Q: The target is aminoglycoside 3-N-acetyltransferase I from Dinghuibacter silviterrae: MLSARDLSMFSDLLEVLAEAFGGPFGGSTGSAALLGKPHFLAVVALDGLRVVGGLTSYMLESYTSSRPLLYVYDLAVASAYRRQGIGTGLIRFITAYGRENGFEEIFVQAHRADSYALDFYRRAGATSEEDVVQFSFSL

The starting design is a 76-residue minibinder: DEELERLFAEFGRIILLSGDEPQEYVVLGPNRFARVSSEDDKYYIWVIDEDGNTVLETEPLSREEAVRLIRELRRQ

Modelled complex:
């Protein structure tokens, strides 16, 4: 059961994400409900009691493998804490976690124009697939 | 447990939030993470490395033993 402290940490993470990607993000009640879903995982990095970064992710069960995929949706480090290895630490954590828990793959998307994110993921050890086009249908 | 909280504050922490129950990890270094749990004044430490291998899983420890082990693991 998630505590009030856990919800507060998630709220603080959302503020870090909003700073990095342009926010604010969602209403507070919708965000809390998402933490209750078994496929949603949030990872929070703390320095003392302060949230300094984190990521959000979704587990995808596969019909071609018994091992699920982990889709990292957003990852950010608070601007005041950048270049201290926190982002790399988050990636190392989630990959170690994924291997321990039987995930087949962790994947993340970044805009081609976001050279900082591209450089970050490549330096963190990711390989890229650049020949795939993402299509969407507005509903 | 105030002594463990001070130790964890020195090392940085990562909290995994999920619908089941949160998991707390102490960062031991760039490629190792320790989960510490307690039950009835006994402490249990699991260490995973960057490859996802459990490289240490302890028998029940006293508080003093757990604090000492975490400090030692950090130095490695």
């Amino acid at each position: 059961m998630l505590s009030a402290r856990d919800l507060s940490m998630f709220s603080d993470l959302l503020e870090v994400l909003a700073e990095a990607f342009g926010g604010p993000f969602g209403g507070s009640t919708g965000s809390a409900a998402l933490l209750g879903k078994p496929h949603f995982l949030a990872v929070v990095a703390l320095d003392g009691l302060r949230v300094v970064g984190g990521l959000t992710s979704y587990m995808l069960e596969s019909y071609t493998s018994s091992r699920p995929l982990l889709y990292v949706y957003d990852l950010a480090v608070a601007s005041a804490y950048r270049r201290q290895g926190i982002g790399t630490g988050l990636i190392r954590f989630i990959t170690a976690y994924g291997r321990e828990n039987g995930f087949e793959e962790i994947f993340v998307q970044a805009h081609r124009a976001d050279s900082y994110a591209l450089d970050f993921y490549r330096r963190a050890g990711a390989t890229s697939e650049e020949d795939v086009v993402q299509f969407s249908f507005s509903l | 447990d105030e002594e463990l909280e001070r130790l964890f504050a020195e090392f940085g922490r990562i909290i995994l939030l999920s619908g089941d129950e949160p998991q707390e990890y102490v960062v031991l270094g760039p490629n190792r993470f320790a989960r510490v749990s307690s039950e009835d004044d006994k402490y249990y430490i699991w260490v995973i490395d960057e490859d996802g291998n459990t490289v240490l899983e302890t028998e029940p420890l006293s508080r003093e033993e757990a604090v000492r082990l975490i400090r030692e693991l950090r130095r490695q």

Where do they meet?

A: The binder's first strand pairs with a target strand through backbone hydrogen bonds to A42, V44 and L46. Binder side chains reach two helical patches on the target, one around R5, M9 and F10, the other around F93, A96 and Y97. Every structure and effect described here comes from computational prediction, with nothing measured.

Q: What does L16V do in that first strand?

A: Binder L16 rests against target L41 and Y97. The edit is predicted to stabilize the complex, so this mutant becomes the reference, the best design so far and the basis for further edits. Valine keeps both contacts and adds target F93, while binder Q23 gains a hydrogen bond to target Y97 and binder E5 a salt bridge to target R5. Valine's preference for strands may help seat this segment.

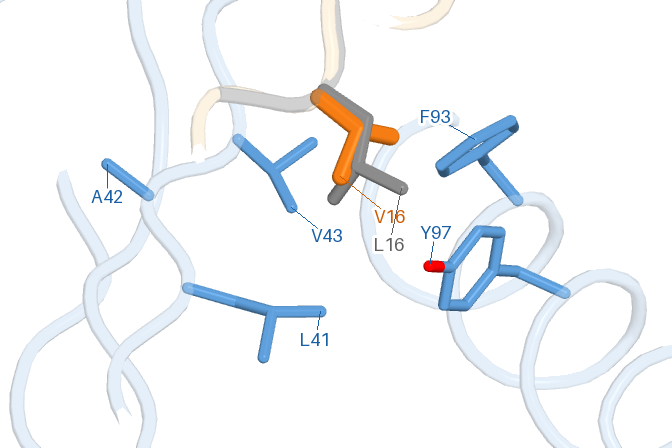
L16V near target L41, F93 and Y97, with the old side chain gray, the new one orange and target residues blue. Dashes in these pictures mark polar contacts in a single prediction; a bond that most other predictions lack is treated as absent in the text.

Q: And A9I?

A: Binder A9, in a loop, only grazes target G48. The modelled interaction is about as strong as before, and alanine stays. Isoleucine contacts target G48 and L49 and forms a backbone hydrogen bond with G48, but these additions bring no evident benefit.

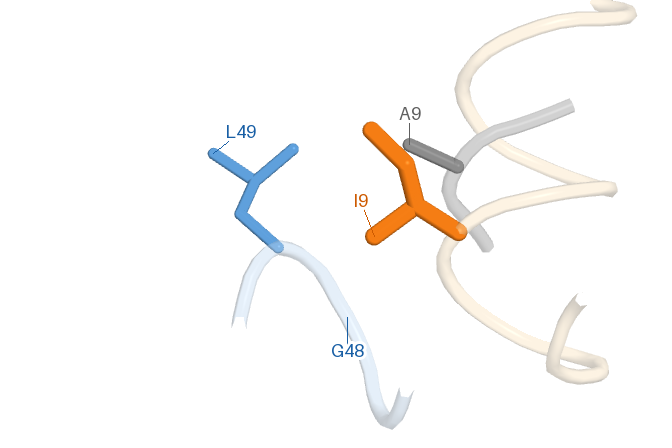
A9I beside target G48 and L49.

Q: What happens with V16R?

A: Binder V16 sits among target L41, F93 and Y97. Arginine is predicted to destabilize the complex severely. The mutant cannot be placed reliably on the target, probably because this hydrophobic patch cannot accommodate a long, charged side chain.

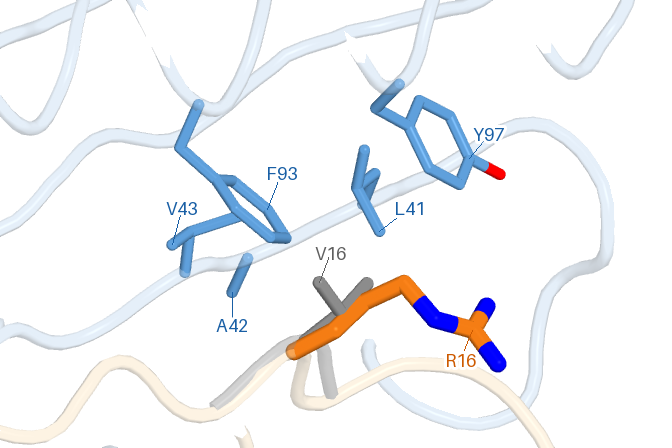
V16R with target L41, F93 and Y97.

Q: How about G52A?

A: This binder loop glycine lies at the fringe of target A96, R99 and E100. The modelled interaction gets weaker. Alanine settles against A96 and R99, and binder N31 gains a hydrogen bond to target R92, but the binder's E5 salt bridge and Q23 hydrogen bond disappear. Even a methyl group here may shift the binder.

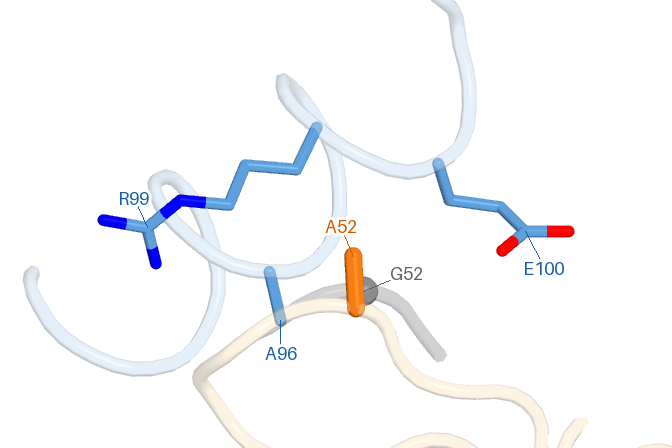
G52A facing target A96, R99 and E100.

Q: What about F33W, in the third strand?

A: Binder F33 covers target R92, F93 and A96. With tryptophan the modelled interaction gets stronger, and the edit joins L16V in the reference. The partners are the same, so the larger ring presumably covers that helix surface more fully.

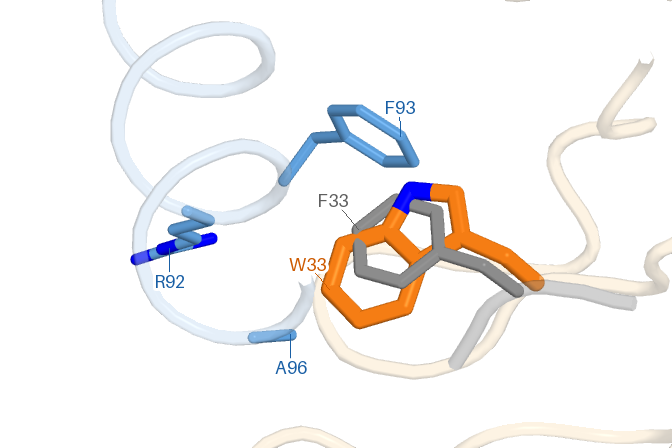
F33W against target R92, F93 and A96.

Q: And Y25M, in the second strand?

A: Binder Y25 leans on target F93. Methionine is predicted to destabilize the complex. It still reaches F93, but binder L17 loses target M9, and binder Q23 loses its hydrogen bond to target Y97. A flexible chain may brace this region less well than a ring.

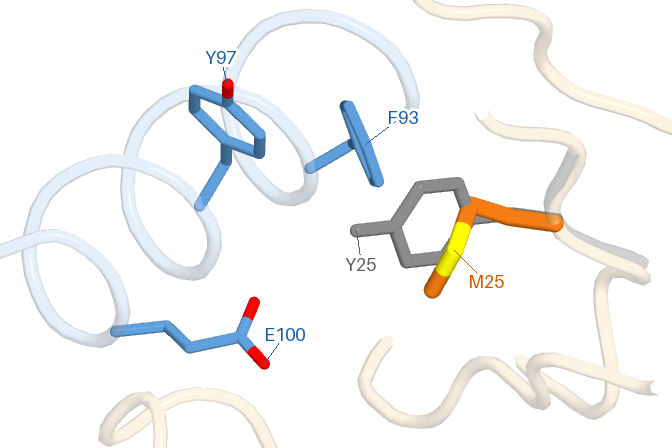
Y25M near target F93, Y97 and E100.

Q: What does Y25F do?

A: It replaces the same tyrosine beside target F93. Predicted stability is essentially unchanged, so the reference keeps Y25. Phenylalanine touches both F93 and Y97 of the target. Together with the methionine mutant, this suggests that the ring matters and the hydroxyl is dispensable.

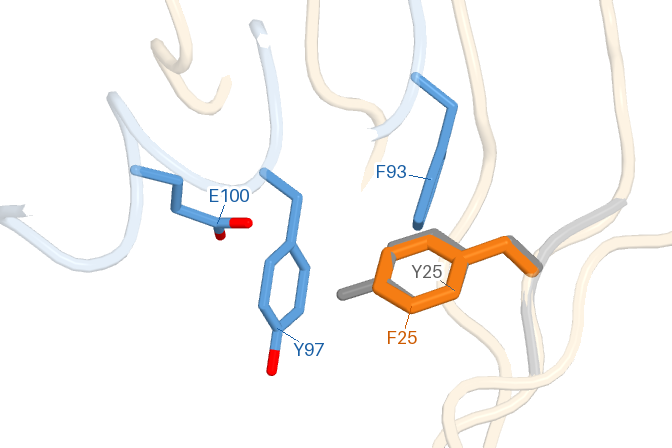
Y25F near target F93, Y97 and E100.

Q: How does V16P fare?

A: The binder's valine contacts target L41, F93 and Y97. With proline, the modelled interaction gets much weaker. The L41 contact goes, as do the hydrogen bonds from binder G19 to target L35 and binder Q23 to target Y97, though some contacts form elsewhere. Proline restricts the backbone and lacks an amide hydrogen, so it probably distorts the pairing strand.

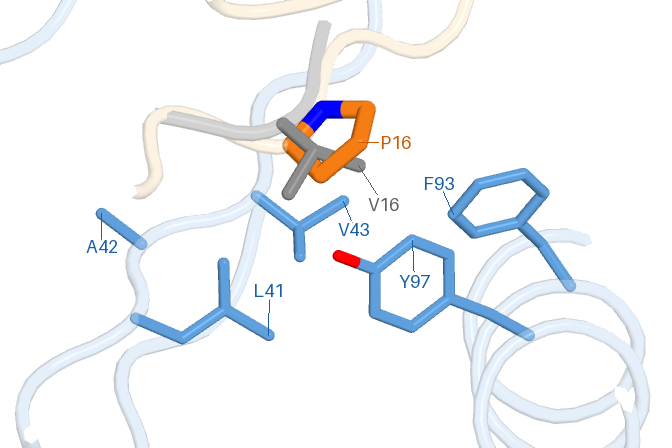
V16P with target L41, F93 and Y97.

Q: And next door, I15V?

A: Binder I15 touches target M9 and L46, and its backbone bonds to target V44. The predicted effect is negligible, and isoleucine remains. Valine gives up L46 but keeps M9 and the backbone bond, which appears to be enough.

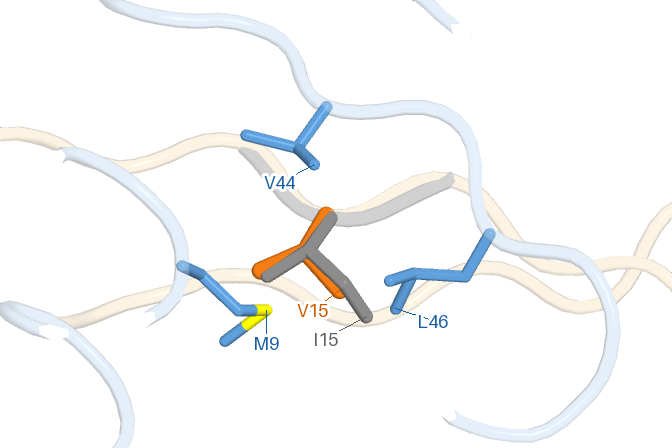
I15V among target M9, V44 and L46.

Q: What about F11I?

A: Binder F11, in a loop, just brushes target L46 and G48. The modelled interaction holds steady, leaving the reference as it is. Isoleucine only skims G48, so neither side chain seems to contribute much to the interface.

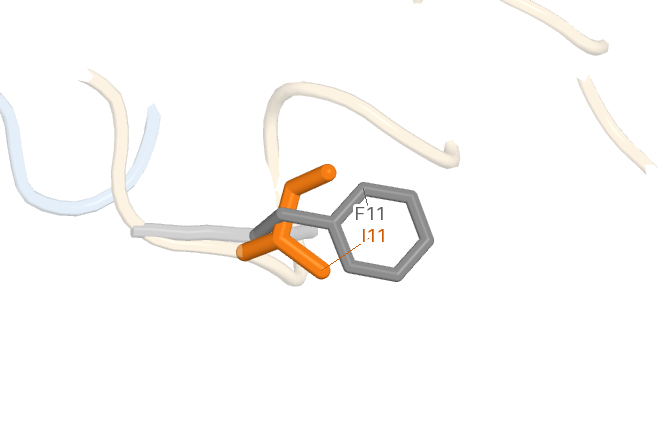
The F11I edit in the binder.

Q: What does G52K do?

A: Binder G52 makes only faint contact with target A96, R99 and E100. This edit is predicted to destabilize the complex greatly. Lysine scarcely reaches R99. Binder W46 gains a hydrogen bond to target E100, but binder R35 loses its salt bridge to that residue, and binder V16 loses target L41. As with alanine, the loop may need glycine's small size or backbone freedom.

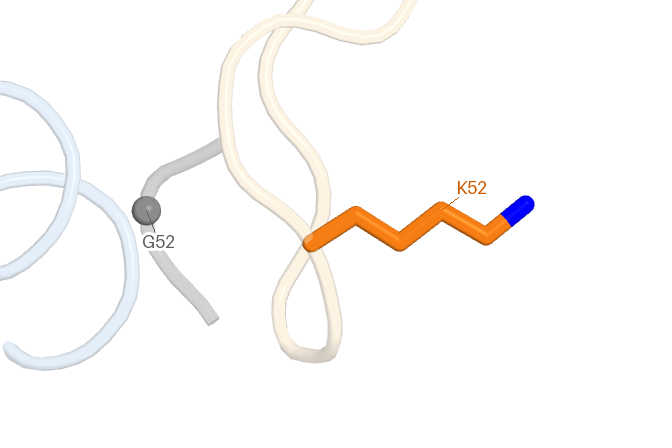
G52K, with the old binder laid onto the new pose.

Q: And R13Y, in the first strand?

A: Binder R13 lies against target L46, pairs with its backbone, and hydrogen-bonds to the backbone of target G48. The mutant's modelled interaction is weaker. Tyrosine keeps the L46 contacts and trades the G48 bond for one to target R5, while binder L17 loses packing against target M9 and A42. The ring may nudge the strand out of position.

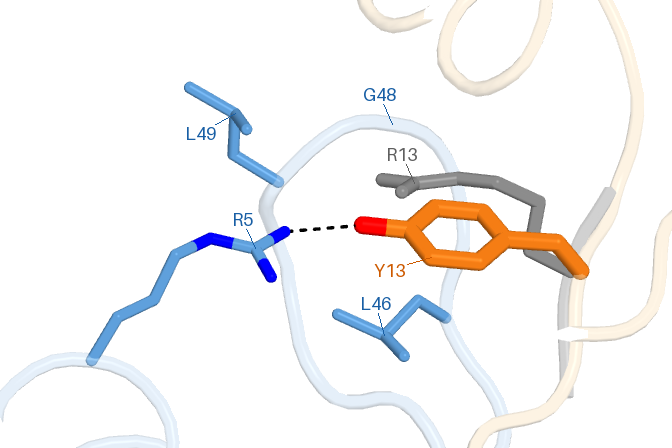
R13Y near target R5, L46, G48 and L49.

Q: What happens with E5K, in the first helix?

A: Binder E5 forms a salt bridge with target R5 and touches target L49. Predicted stability hardly moves, and the edit is not kept. Lysine has little contact with either residue, suggesting that glutamate's bridge adds little.

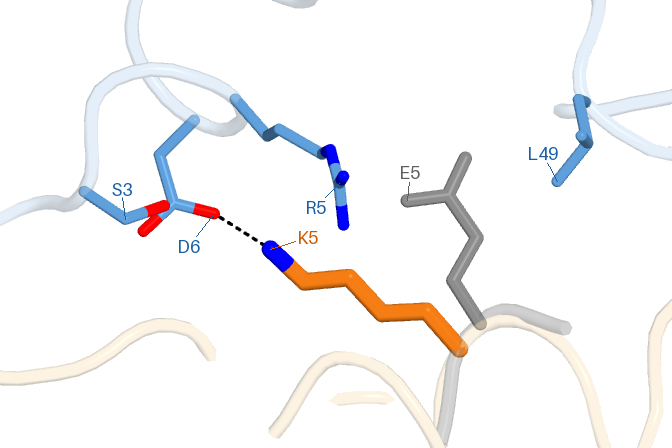
E5K near target R5, D6 and L49.

Q: How about D20W?

A: Binder D20, in a loop, shares a backbone hydrogen bond with target M1. Tryptophan is predicted to destabilize the complex. It meets target P38 instead, while binder V16 loses target L41 and binder R35 loses its bridge to target E100. Fitting the bulky ring may pull the binder away from those partners.

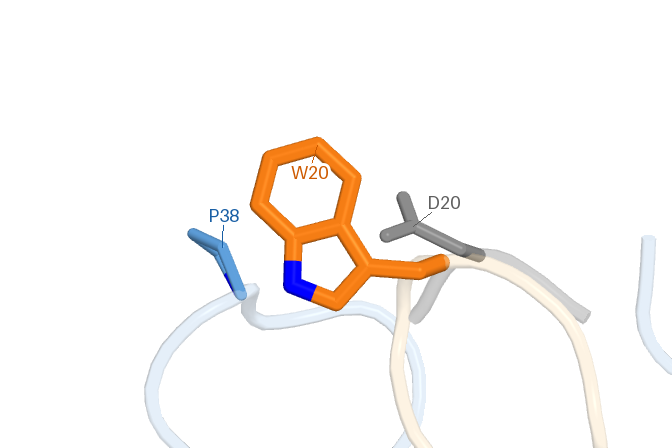
D20W beside target P38.

Q: And V16G?

A: Binder V16 fills the space between target L41, F93 and Y97. The modelled interaction gets far weaker. Glycine makes only glancing contact with target L41 and A42, and binder Q23 loses its bond to target Y97. Lost hydrophobic packing and a floppier strand are the likely causes.

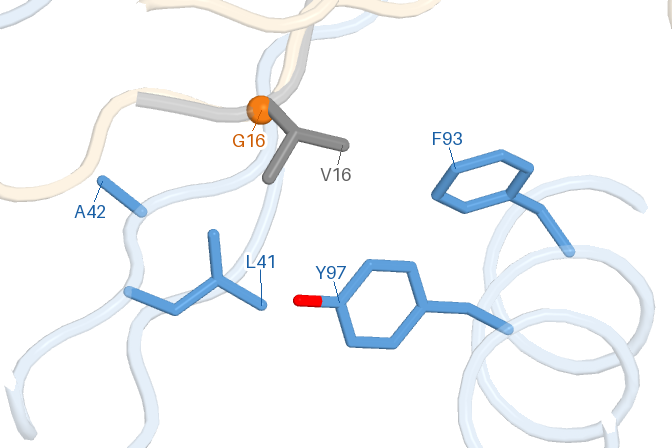
V16G with target L41, A42, F93 and Y97.

Q: What does E5D do?

A: Binder E5 still pairs with target R5 and rests on target L49. Aspartate is predicted to stabilize the complex and enters the reference. Both contacts persist, and binder E24 also bridges to R5, though it nears the like-charged target D6. The shorter side chain may position R5 more favorably, but since lysine is tolerated here, the contacts do not fully explain the gain.

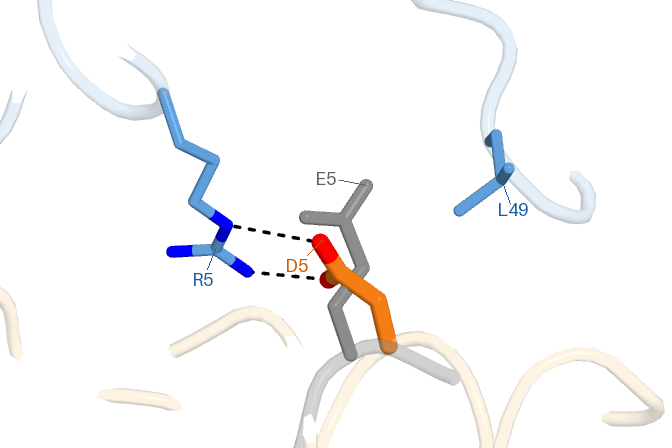
E5D beside target R5 and L49.

Q: Which design is best overall?

A: The one carrying E5D, L16V and F33W. Its interface is confidently predicted, and its modelled interaction is much stronger than the starting design's: DEELDRLFAEFGRIIVLSGDEPQEYVVLGPNRWARVSSEDDKYYIWVIDEDGNTVLETEPLSREEAVRLIRELRRQ

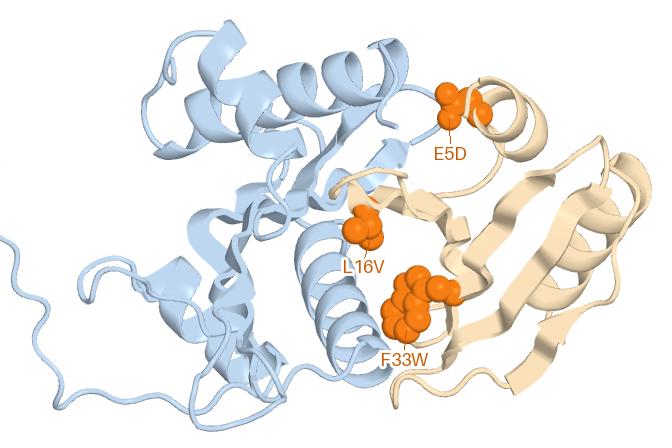
The final complex, with the target pale blue, the binder pale orange and side chains that differ from the start as orange spheres.

Q: So what does this target want from a binder?

A: The predictions favor a binder strand, residues 13 to 17, paired with target A42, V44 and L46, with hydrophobic side chains on both faces. Binder position 16 is especially sensitive: valine suits the target's L41, F93 and Y97 better than leucine, while arginine, proline and glycine are strongly disfavored. Along that binder strand, position 15 accepts isoleucine or valine, and 13 prefers arginine to tyrosine.

Against the target's F93 helix, the predictions favor aromatic binder residues, tryptophan at 33 and tyrosine or phenylalanine at 25, with glycine kept at 52. Near target R5, aspartate is the best of the residues compared at binder position 5. In the binder's loops, isoleucine at 9 or 11 offers no predicted gain, and added bulk at 20 or 52 is best avoided, since the new contacts come with losses elsewhere in the modelled interface.